User: A tryptophan in a loop is the most distinctive residue of this site on a flavodoxin-like domain-containing protein. An 82-residue minibinder is modelled with two helices against it.

The target sequence is: MDNNEKTFCTGGVKLAPPKAIPSHVESLSLGPKVLVVYESLSGNTKTFVDFIVKAYPNVNFIIKNTKDDLTNLEEYDKIIIGTYTWSNGKIPKNIKSFVISNRDVLINKPVLLFGSGITIYTHFCGALDNIQIILEKDIPKIKFELTFIPEEHKEDLEMFNNFIKE

The starting binder is: GEQDFIDELEDAREEEEEFKAEFRQVRRKLKRMIRQGDPKARALLALLEHEHRKMMRGIPRRRRQTQRELAEARRRRALGLN

The two are predicted to dock like this:
């Protein structure tokens, strides 16, 4: 009998925070570095970031926006990019500039995209699709409407858990 | 640099106008749906207007942040600091 799954309350998300013996201080300095670069105007996109930081307390997330120092992406093991969508599916300019300037690094690293939108707009979370076009590879995308509600996104969270564990 | 902040302010003005235009388009669509008796359109319009107000509040906040950064860059240049 596999006991590892019985303690999860998040339905479909493997939130197996490592209950390793190391102190939380040590785990903060030693794990793979996961950069999260995101932009949020209304706070909706931020709700996903707030969730993953809380759900994965032992993952070394480095949280930045496009105004922070984003040089030396080679130092990160994984990159997560979050954005809202502008009119006609446009990528907000600061995120677009980040992606274009770092394209050569991003095509060779594991990348996951997330974003908030409203389905009645023509291109629901179309900024994510356009980032994928720039990077010319299949990239896992988590699209949600308004605020992130984990119970409505169980398959997305399974995908995220696999991305983090990969 | 100083010019990056100036460019960011101009880009934000353009982006804001595009966002307002798309909002007006969707609002018109929802008002048509209300007239046609769609049972959910009135609630969806109220939600959309609420979200639009949230976005419109975020734009001035970001603009003020960028304006402060521009002012700091100009102050550093005037003092010979880099």
């Amino acid at each position: 009998m596999d006991n590892n799954e019985k303690t999860f309350c998040t339905g479909g998300v493997k939130l197996a925070p490592p209950k390793a013996i190391p102190s939380h201080v040590e785990s903060l300095s030693l794990g793979p570095k996961v950069l999260v670069v995101y932009e949020s105007l209304s706070g909706n996109t931020k709700t996903f970031v707030d969730f993953i930081v809380k759900a994965y307390p032992n993952v070394n997330f480095i949280i930045k926006n496009t105004k922070d120092d984003l040089t030396n992406l080679e130092e990160y093991d994984k990159i997560i990019i979050g954005t809202y969508t502008w009119s006609n599916g446009k990528i907000p300019k600061n995120i677009k500039s980040f992606v274009i300037s770092n394209r050569d690094v991003l095509i060779n690293k594991p990348v996951l995209l997330f974003g908030s939108g409203i389905t009645i707009y023509t291109h629901f979370c179309g900024a994510l699709d356009n980032i994928q076009i720039i990077l010319e590879k299949d990239i896992p995308k988590i699209k949600f409407e308004l605020t992130f509600i984990p119970e409505e996104h169980k398959e997305d969270l399974e995908m995220f858990n696999n991305f983090i564990k990969e | 640099g100083e010019q990056d902040f100036i460019d960011e302010l101009e880009d934000a003005r353009e982006e804001e106008e595009e966002f307002k235009a798309e909002f007006r388009q969707v609002r018109r669509k929802l008002k048509r749906m209300i007239r046609q008796g769609d049972p959910k359109a009135r609630a969806l319009l109220a939600l959309l207007e609420h979200e639009h107000r949230k976005m419109m509040r975020g734009i001035p906040r970001r603009r003020r942040q960028t304006q402060r950064e521009l002012a700091e860059a100009r102050r550093r240049r005037a003092l010979g600091l880099n």

How are its variants compared?

Advisor: Structures and binding changes alike are computed, not measured. Each variant carries substitutions in the binder and is compared with the working design, the best so far. Only improvements carry forward.

User: Does tyrosine in place of Glu15, with asparagine in place of Lys54, weaken the interaction?

Advisor: Yes, the predicted interaction weakens. Glu15, on the first helix, rests against target Trp86 and Lys93, hydrogen-bonding to the tryptophan and the lysine's backbone. Lys54, on the second, meets target Ser42 and hydrogen-bonds to Asn44. The variant cannot be placed reliably, and neither substitution can be blamed alone.

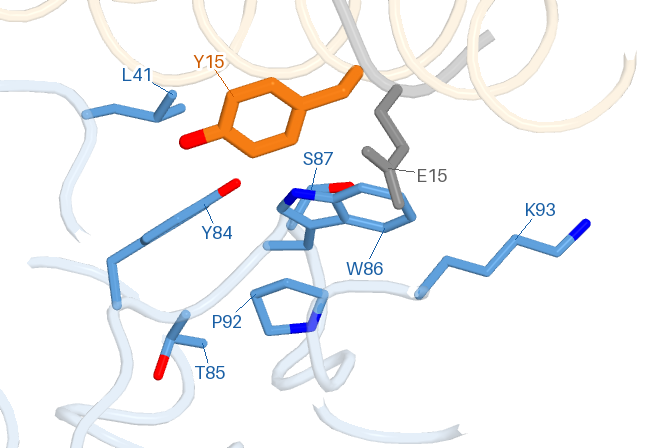
Tyrosine (orange) in place of binder Glu15 (gray), with target residues including Trp86 and Lys93 in blue. Dashes in these pictures mark polar contacts in a single prediction; the text goes by what most predictions agree on, which may be fewer bonds.

User: How does lysine in place of Arg61 alter recognition of the target?

Advisor: Predicted recognition is essentially unchanged. Arg61, on the second helix, only grazes target Leu41, and lysine keeps the positive charge without making any lasting contact. The position appears peripheral.

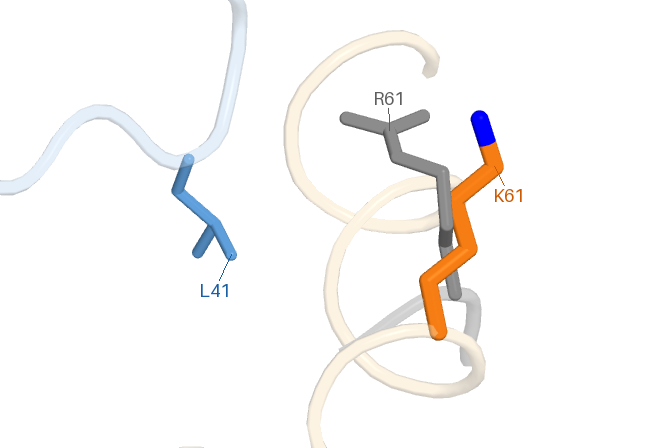
Lysine in place of binder Arg61, with target Leu41.

User: Could arginine in place of Glu51 weaken the interaction?

Advisor: Yes, it is predicted to. Glu51, on the second helix, hydrogen-bonds to target Asn44 and lies against Ile118 and Leu146. The variant's placement is uncertain, but a long, positively charged side chain may suit those two hydrophobic residues poorly.

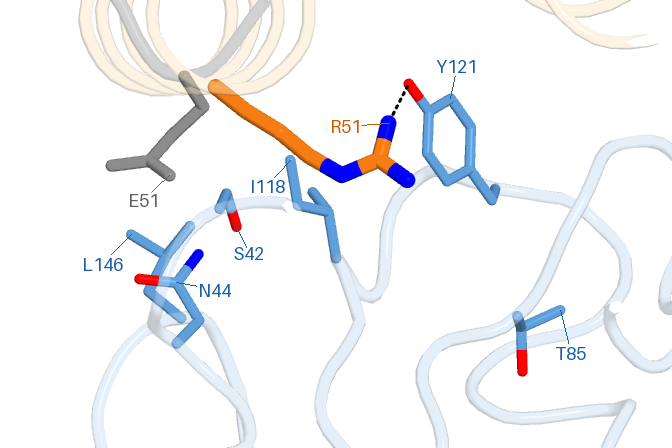
Arginine in place of binder Glu51, with target Asn44, Ile118 and Leu146.

User: Would aspartate in place of Gly58 make binding weaker or stronger?

Advisor: Weaker, the model suggests. Gly58, on the second helix, just brushes target Leu41. No dependable arrangement emerges with aspartate, though a charged group beside that leucine could be crowded or lose contact with water.

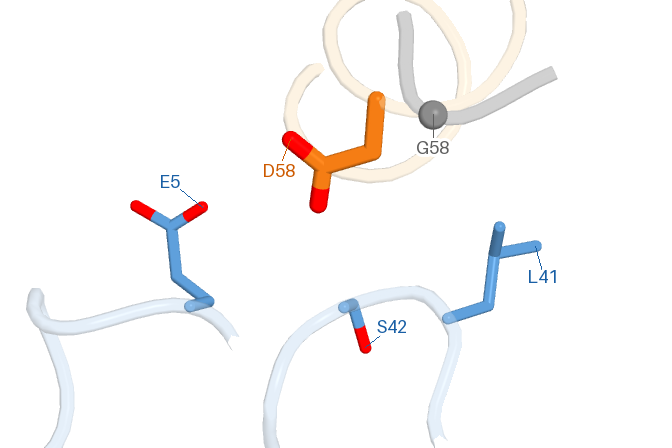
Aspartate in place of binder Gly58, with target Leu41 and Ser42.

User: What does leucine in place of Glu18 do to the strength of the complex?

Advisor: Nothing notable is predicted. This first-helix position gives up a salt bridge to target Lys90 and gains a backbone hydrogen bond with Ser87. Either the bridge contributes little or the new bond offsets its loss.

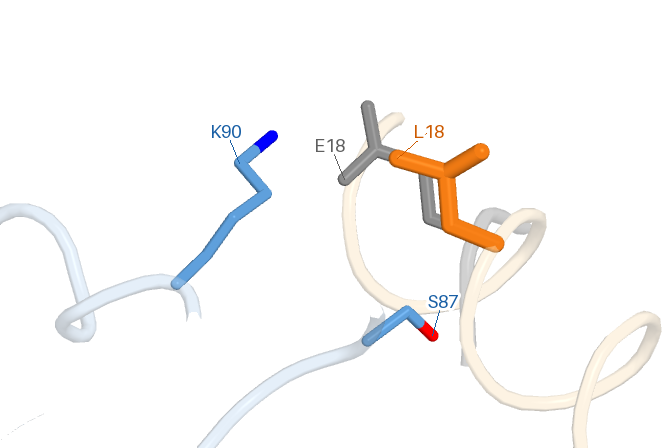
Leucine in place of binder Glu18, with target Ser87 and Lys90.

User: Does methionine in place of Leu48 weaken the interaction?

Advisor: No, the modelled interaction is essentially unaffected. Leu48, on the second helix, leans on target Tyr121, whereas methionine meets target Ile118. One hydrophobic contact seems to stand in for another.

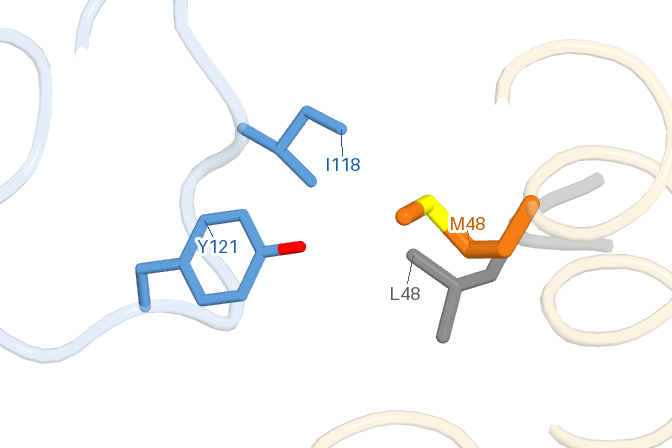
Methionine in place of binder Leu48, with target Ile118 and Tyr121.

User: How does methionine in place of Glu51 alter recognition?

Advisor: Predicted recognition worsens. Methionine lacks the carboxylate that hydrogen-bonds to target Asn44, and its own contacts are unresolved. Although target Ile118 and Leu146 are nonpolar, hydrophobicity alone apparently does not repay that loss.

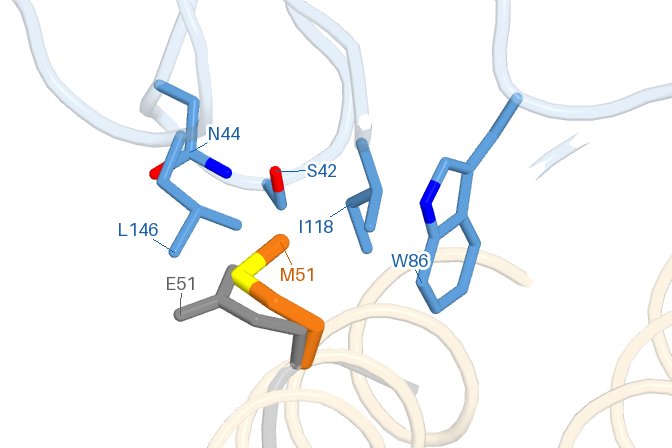
Methionine in place of binder Glu51, with target Asn44, Ile118 and Leu146.

User: Could asparagine in place of Glu8 weaken the interaction?

Advisor: Yes, weakening is expected. Glu8, early in the first helix, forms a salt bridge with target Lys67 and a hydrogen bond with Asn94. The variant has no trustworthy placement, but neutral asparagine cannot keep the bridge, which may explain the decline.

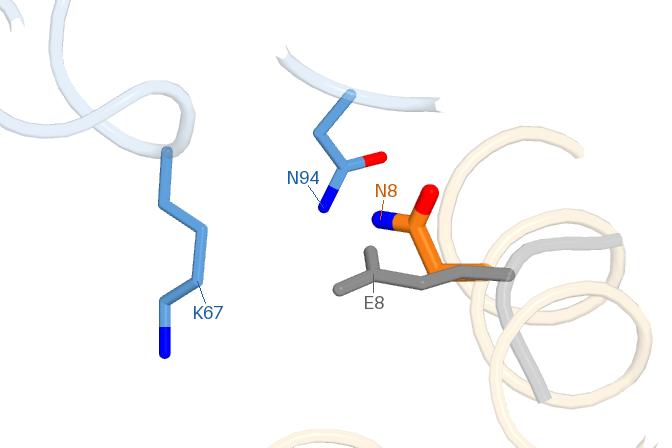
Asparagine in place of binder Glu8, with target Lys67 and Asn94.

User: Would the variant with glutamine in place of Thr66 bind more weakly or more strongly?

Advisor: More weakly, by prediction. Thr66, on the second helix, hydrogen-bonds to target Lys67. Glutamine can also form hydrogen bonds, but its longer reach may misplace the polar group. With the variant's geometry unsettled, that remains a guess.

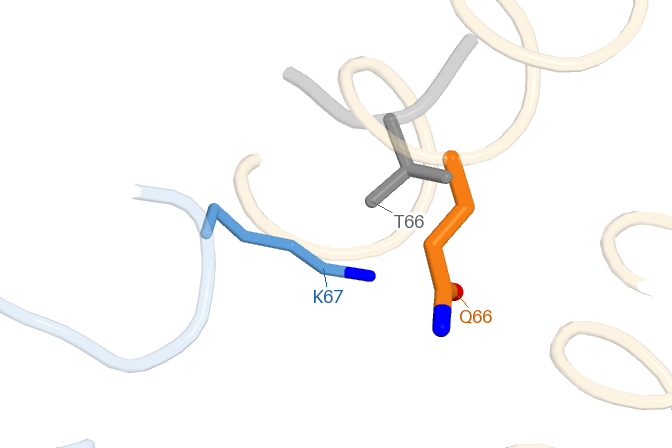
Glutamine in place of binder Thr66, with target Lys67.

User: What does tyrosine in place of Leu48 do to the complex?

Advisor: Its computed strength stays about the same. Tyrosine exchanges leucine's contact with target Tyr121 for Ile118, Ile120 and a hydrogen bond to Glu145, while binder Glu51 loses touch with target Ile118. New contacts need not mean a net gain, and the starting sequence remains the working design.

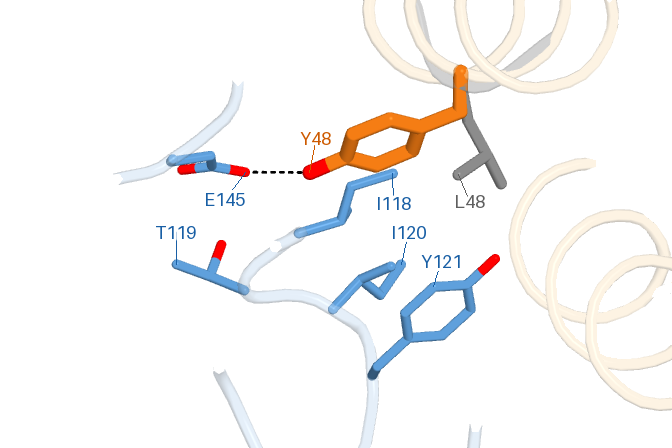
Tyrosine in place of binder Leu48, with target Ile118, Ile120, Tyr121 and Glu145.

User: Does tyrosine in place of Glu51 weaken the interaction?

Advisor: No, the predicted interaction tightens greatly. Tyrosine gives up the hydrogen bond to target Asn44 but keeps Ile118 and Leu146 and adds Gly117 and Tyr121. Its broad, rigid ring plausibly fills this surface as flexible methionine and arginine cannot.

Elsewhere, binder Leu47 gains target Ile118 and Ile120, and binder Ile59 gains target Leu41, while binder Leu30 and Gln65 part from target Ile120 and Lys67, respectively. This variant becomes the working design.

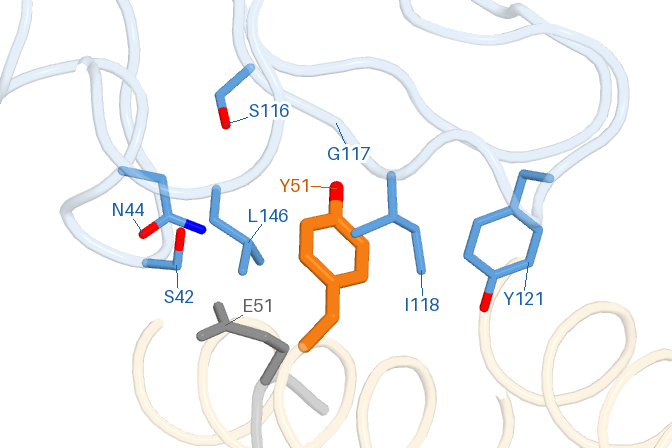
Tyrosine in place of binder Glu51, with target Asn44, Gly117, Ile118, Tyr121 and Leu146.

User: How does leucine in place of Ala12, with methionine in place of Phe19, alter recognition?

Advisor: Predicted recognition improves greatly. Both sit on the first helix. Ala12 has no consistent partner, whereas leucine reaches target Trp86. Methionine keeps phenylalanine's contact with that tryptophan and lies against target Ser87, where there was a backbone hydrogen bond. Fuller nonpolar cover of the indole ring may help, but neither substitution is tested alone.

Other contacts shift too. Binder Asp4 and Phe5 engage target Asn94 and Lys67, respectively, while binder Asp11 loses its salt bridge to target Lys93 and binder Glu15 loses its hydrogen bonds. Both substitutions join Tyr51 in the working design.

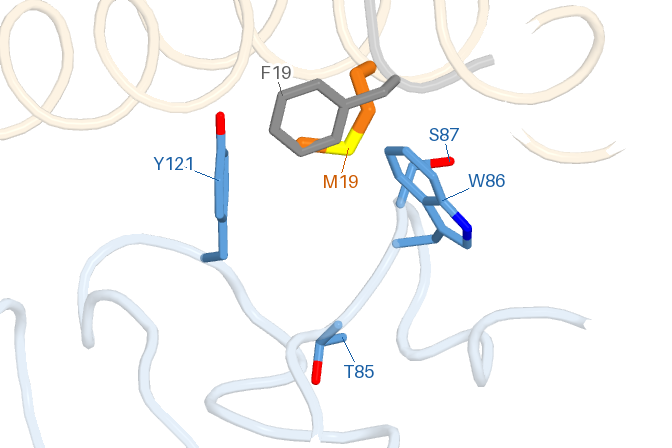
Methionine in place of binder Phe19, with target Trp86, Ser87 and Tyr121.

User: Could alanine in place of Lys54, with glutamine in place of Ile59, weaken the interaction?

Advisor: Yes, a large weakening is predicted. On the second helix, Lys54 meets target Ser42 and hydrogen-bonds to Asn44, while Ile59 nestles against target Leu41 and Trp86. Alanine cannot make that bond, and glutamine brings a polar amide to a hydrophobic spot. Either could matter, and the model settles on no clear arrangement.

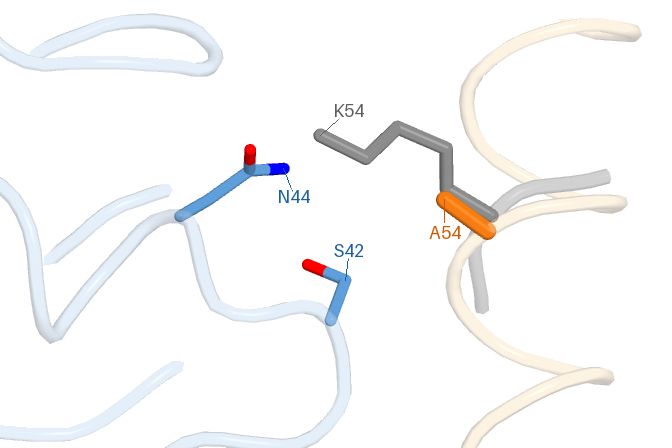
Alanine in place of binder Lys54, with target Ser42 and Asn44.

User: Would leucine in place of Glu8 make binding weaker or stronger?

Advisor: Weaker, according to the model. In the working design, Glu8 pairs with target Lys67 despite lying near the like-charged target Glu39. Leucine merely skims target Asn94. Binder Asp4 also loses its backbone hydrogen bond with that asparagine, and binder Glu10 its salt bridge to target Lys93. These losses seem to outweigh any relief from repulsion.

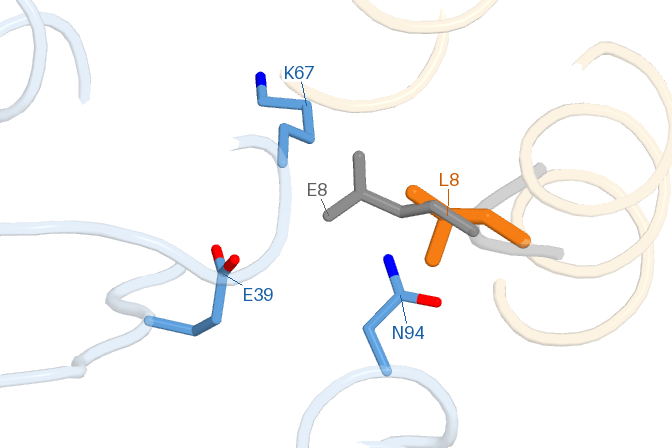
Leucine in place of binder Glu8, with target Glu39, Lys67 and Asn94.

User: What does serine in place of Glu10, with tyrosine in place of Met55, do to the complex?

Advisor: It sharply weakens the predicted complex. Serine cannot keep the first helix's salt bridge from Glu10 to target Lys93. On the second helix, tyrosine may be too bulky where Met55 meets target Leu41. The variant's fit is uncertain, and the two effects cannot be separated.

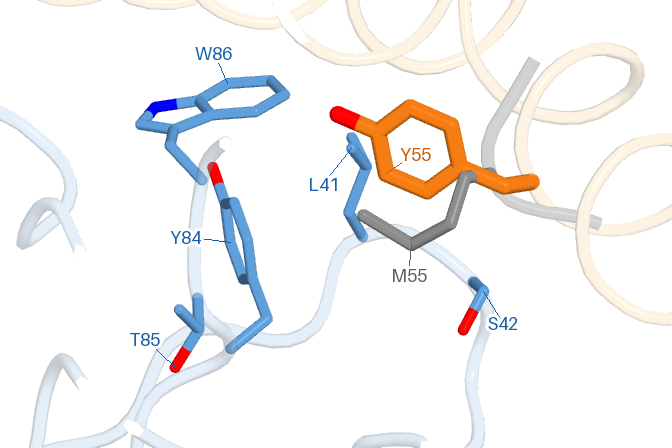
Tyrosine in place of binder Met55, laid onto the working design's pose, with target Leu41, Tyr84 and Trp86.

User: Does proline in place of Leu12, with glycine in place of Leu47, weaken the interaction?

Advisor: Yes, the computed interaction is far weaker. Leu12 covers target Trp86, and Leu47 sits against target Ile118 and Leu146. No reliable complex emerges. Proline tends to break helices and glycine to loosen them, so either substitution could damage the binder's shape as well as remove hydrophobic contact.

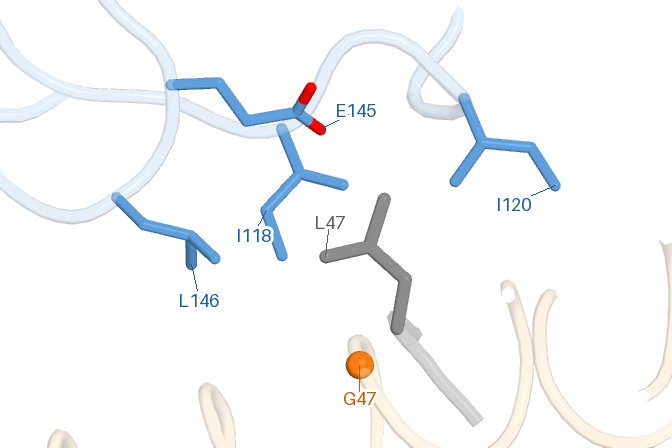
Glycine in place of binder Leu47, with target Ile118, Ile120 and Leu146.

User: How does tyrosine in place of Glu22, with asparagine in place of Tyr51, alter recognition?

Advisor: Predicted recognition worsens greatly. Tyr22, on the first helix, keeps glutamate's contacts with target Ser87 and Tyr121 and adds a hydrogen bond to the backbone of Thr122. Asn51 hydrogen-bonds to target Asn44 and retains Ile118 and Leu146, but loses Gly117 and Tyr121. Binder Leu44 and Leu47 also separate from target Ile120 and Ile118, respectively. Losing the ring at position 51 is the likelier cause, given the other variants there, though this pair does not isolate it.

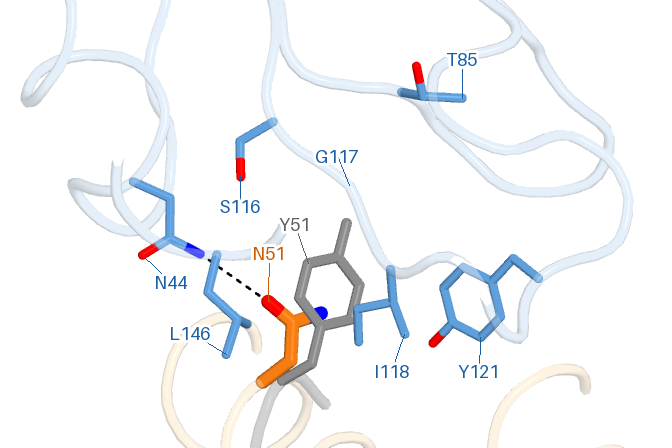
Asparagine in place of binder Tyr51, with target Asn44, Gly117, Ile118, Tyr121 and Leu146.

User: Could serine in place of Glu8 weaken the interaction?

Advisor: Yes, it is expected to weaken it greatly. Serine loses the salt bridge to target Lys67 and scarcely reaches Asn94. Binder Asp4, Phe5 and Glu10 lose their links to target Asn94, Lys67 and Lys93, respectively. New salt bridges from binder Asp11 and Glu69 to target Lys93 and Lys67 apparently cannot compensate, nor can binder Met55 meeting target Tyr84. As with asparagine and leucine, the missing negative charge is a plausible cause.

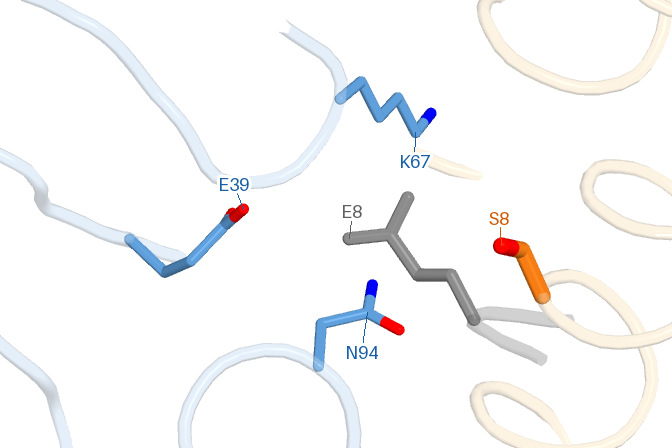
Serine in place of binder Glu8, with target Glu39, Lys67 and Asn94.

User: Which design ranks highest overall?

Advisor: The one with leucine in place of Ala12, methionine in place of Phe19 and tyrosine in place of Glu51. It is predicted to bind far better than the start, with a confidently modelled interface.

Its sequence is: GEQDFIDELEDLREEEEEMKAEFRQVRRKLKRMIRQGDPKARALLALLEHYHRKMMRGIPRRRRQTQRELAEARRRRALGLN

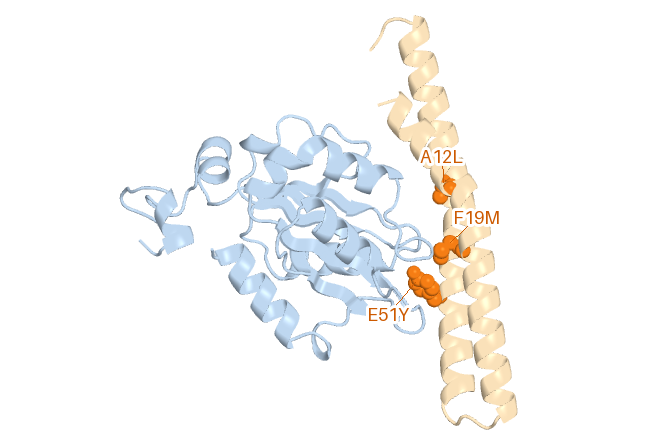
The whole final complex, with the target pale blue, the binder pale orange and side chains that differ from the start as orange spheres.

User: What does this target want from a binder?

Advisor: The predictions favor well-fitted nonpolar contact with its loops. The clearest preference is tyrosine at binder position 51, against target Gly117, Ile118, Tyr121 and Leu146, with binder Leu47 alongside. Around target Trp86 and Leu41 they favor hydrophobic binder side chains: Leu12 and Met19 as a pair, plus Met55 and Ile59, though all that evidence comes from double substitutions.

Among polar binder residues, they favor Glu8 for its salt bridge to target Lys67, Thr66 over glutamine and, less certainly, Lys54 facing target Asn44. Binder positions 18, 48 and 61 tolerate the substitutions tried without benefit. The predictions argue against neutral residues at position 8, arginine or methionine at 51, aspartate at 58, and probably proline or glycine replacing the helices' interface leucines.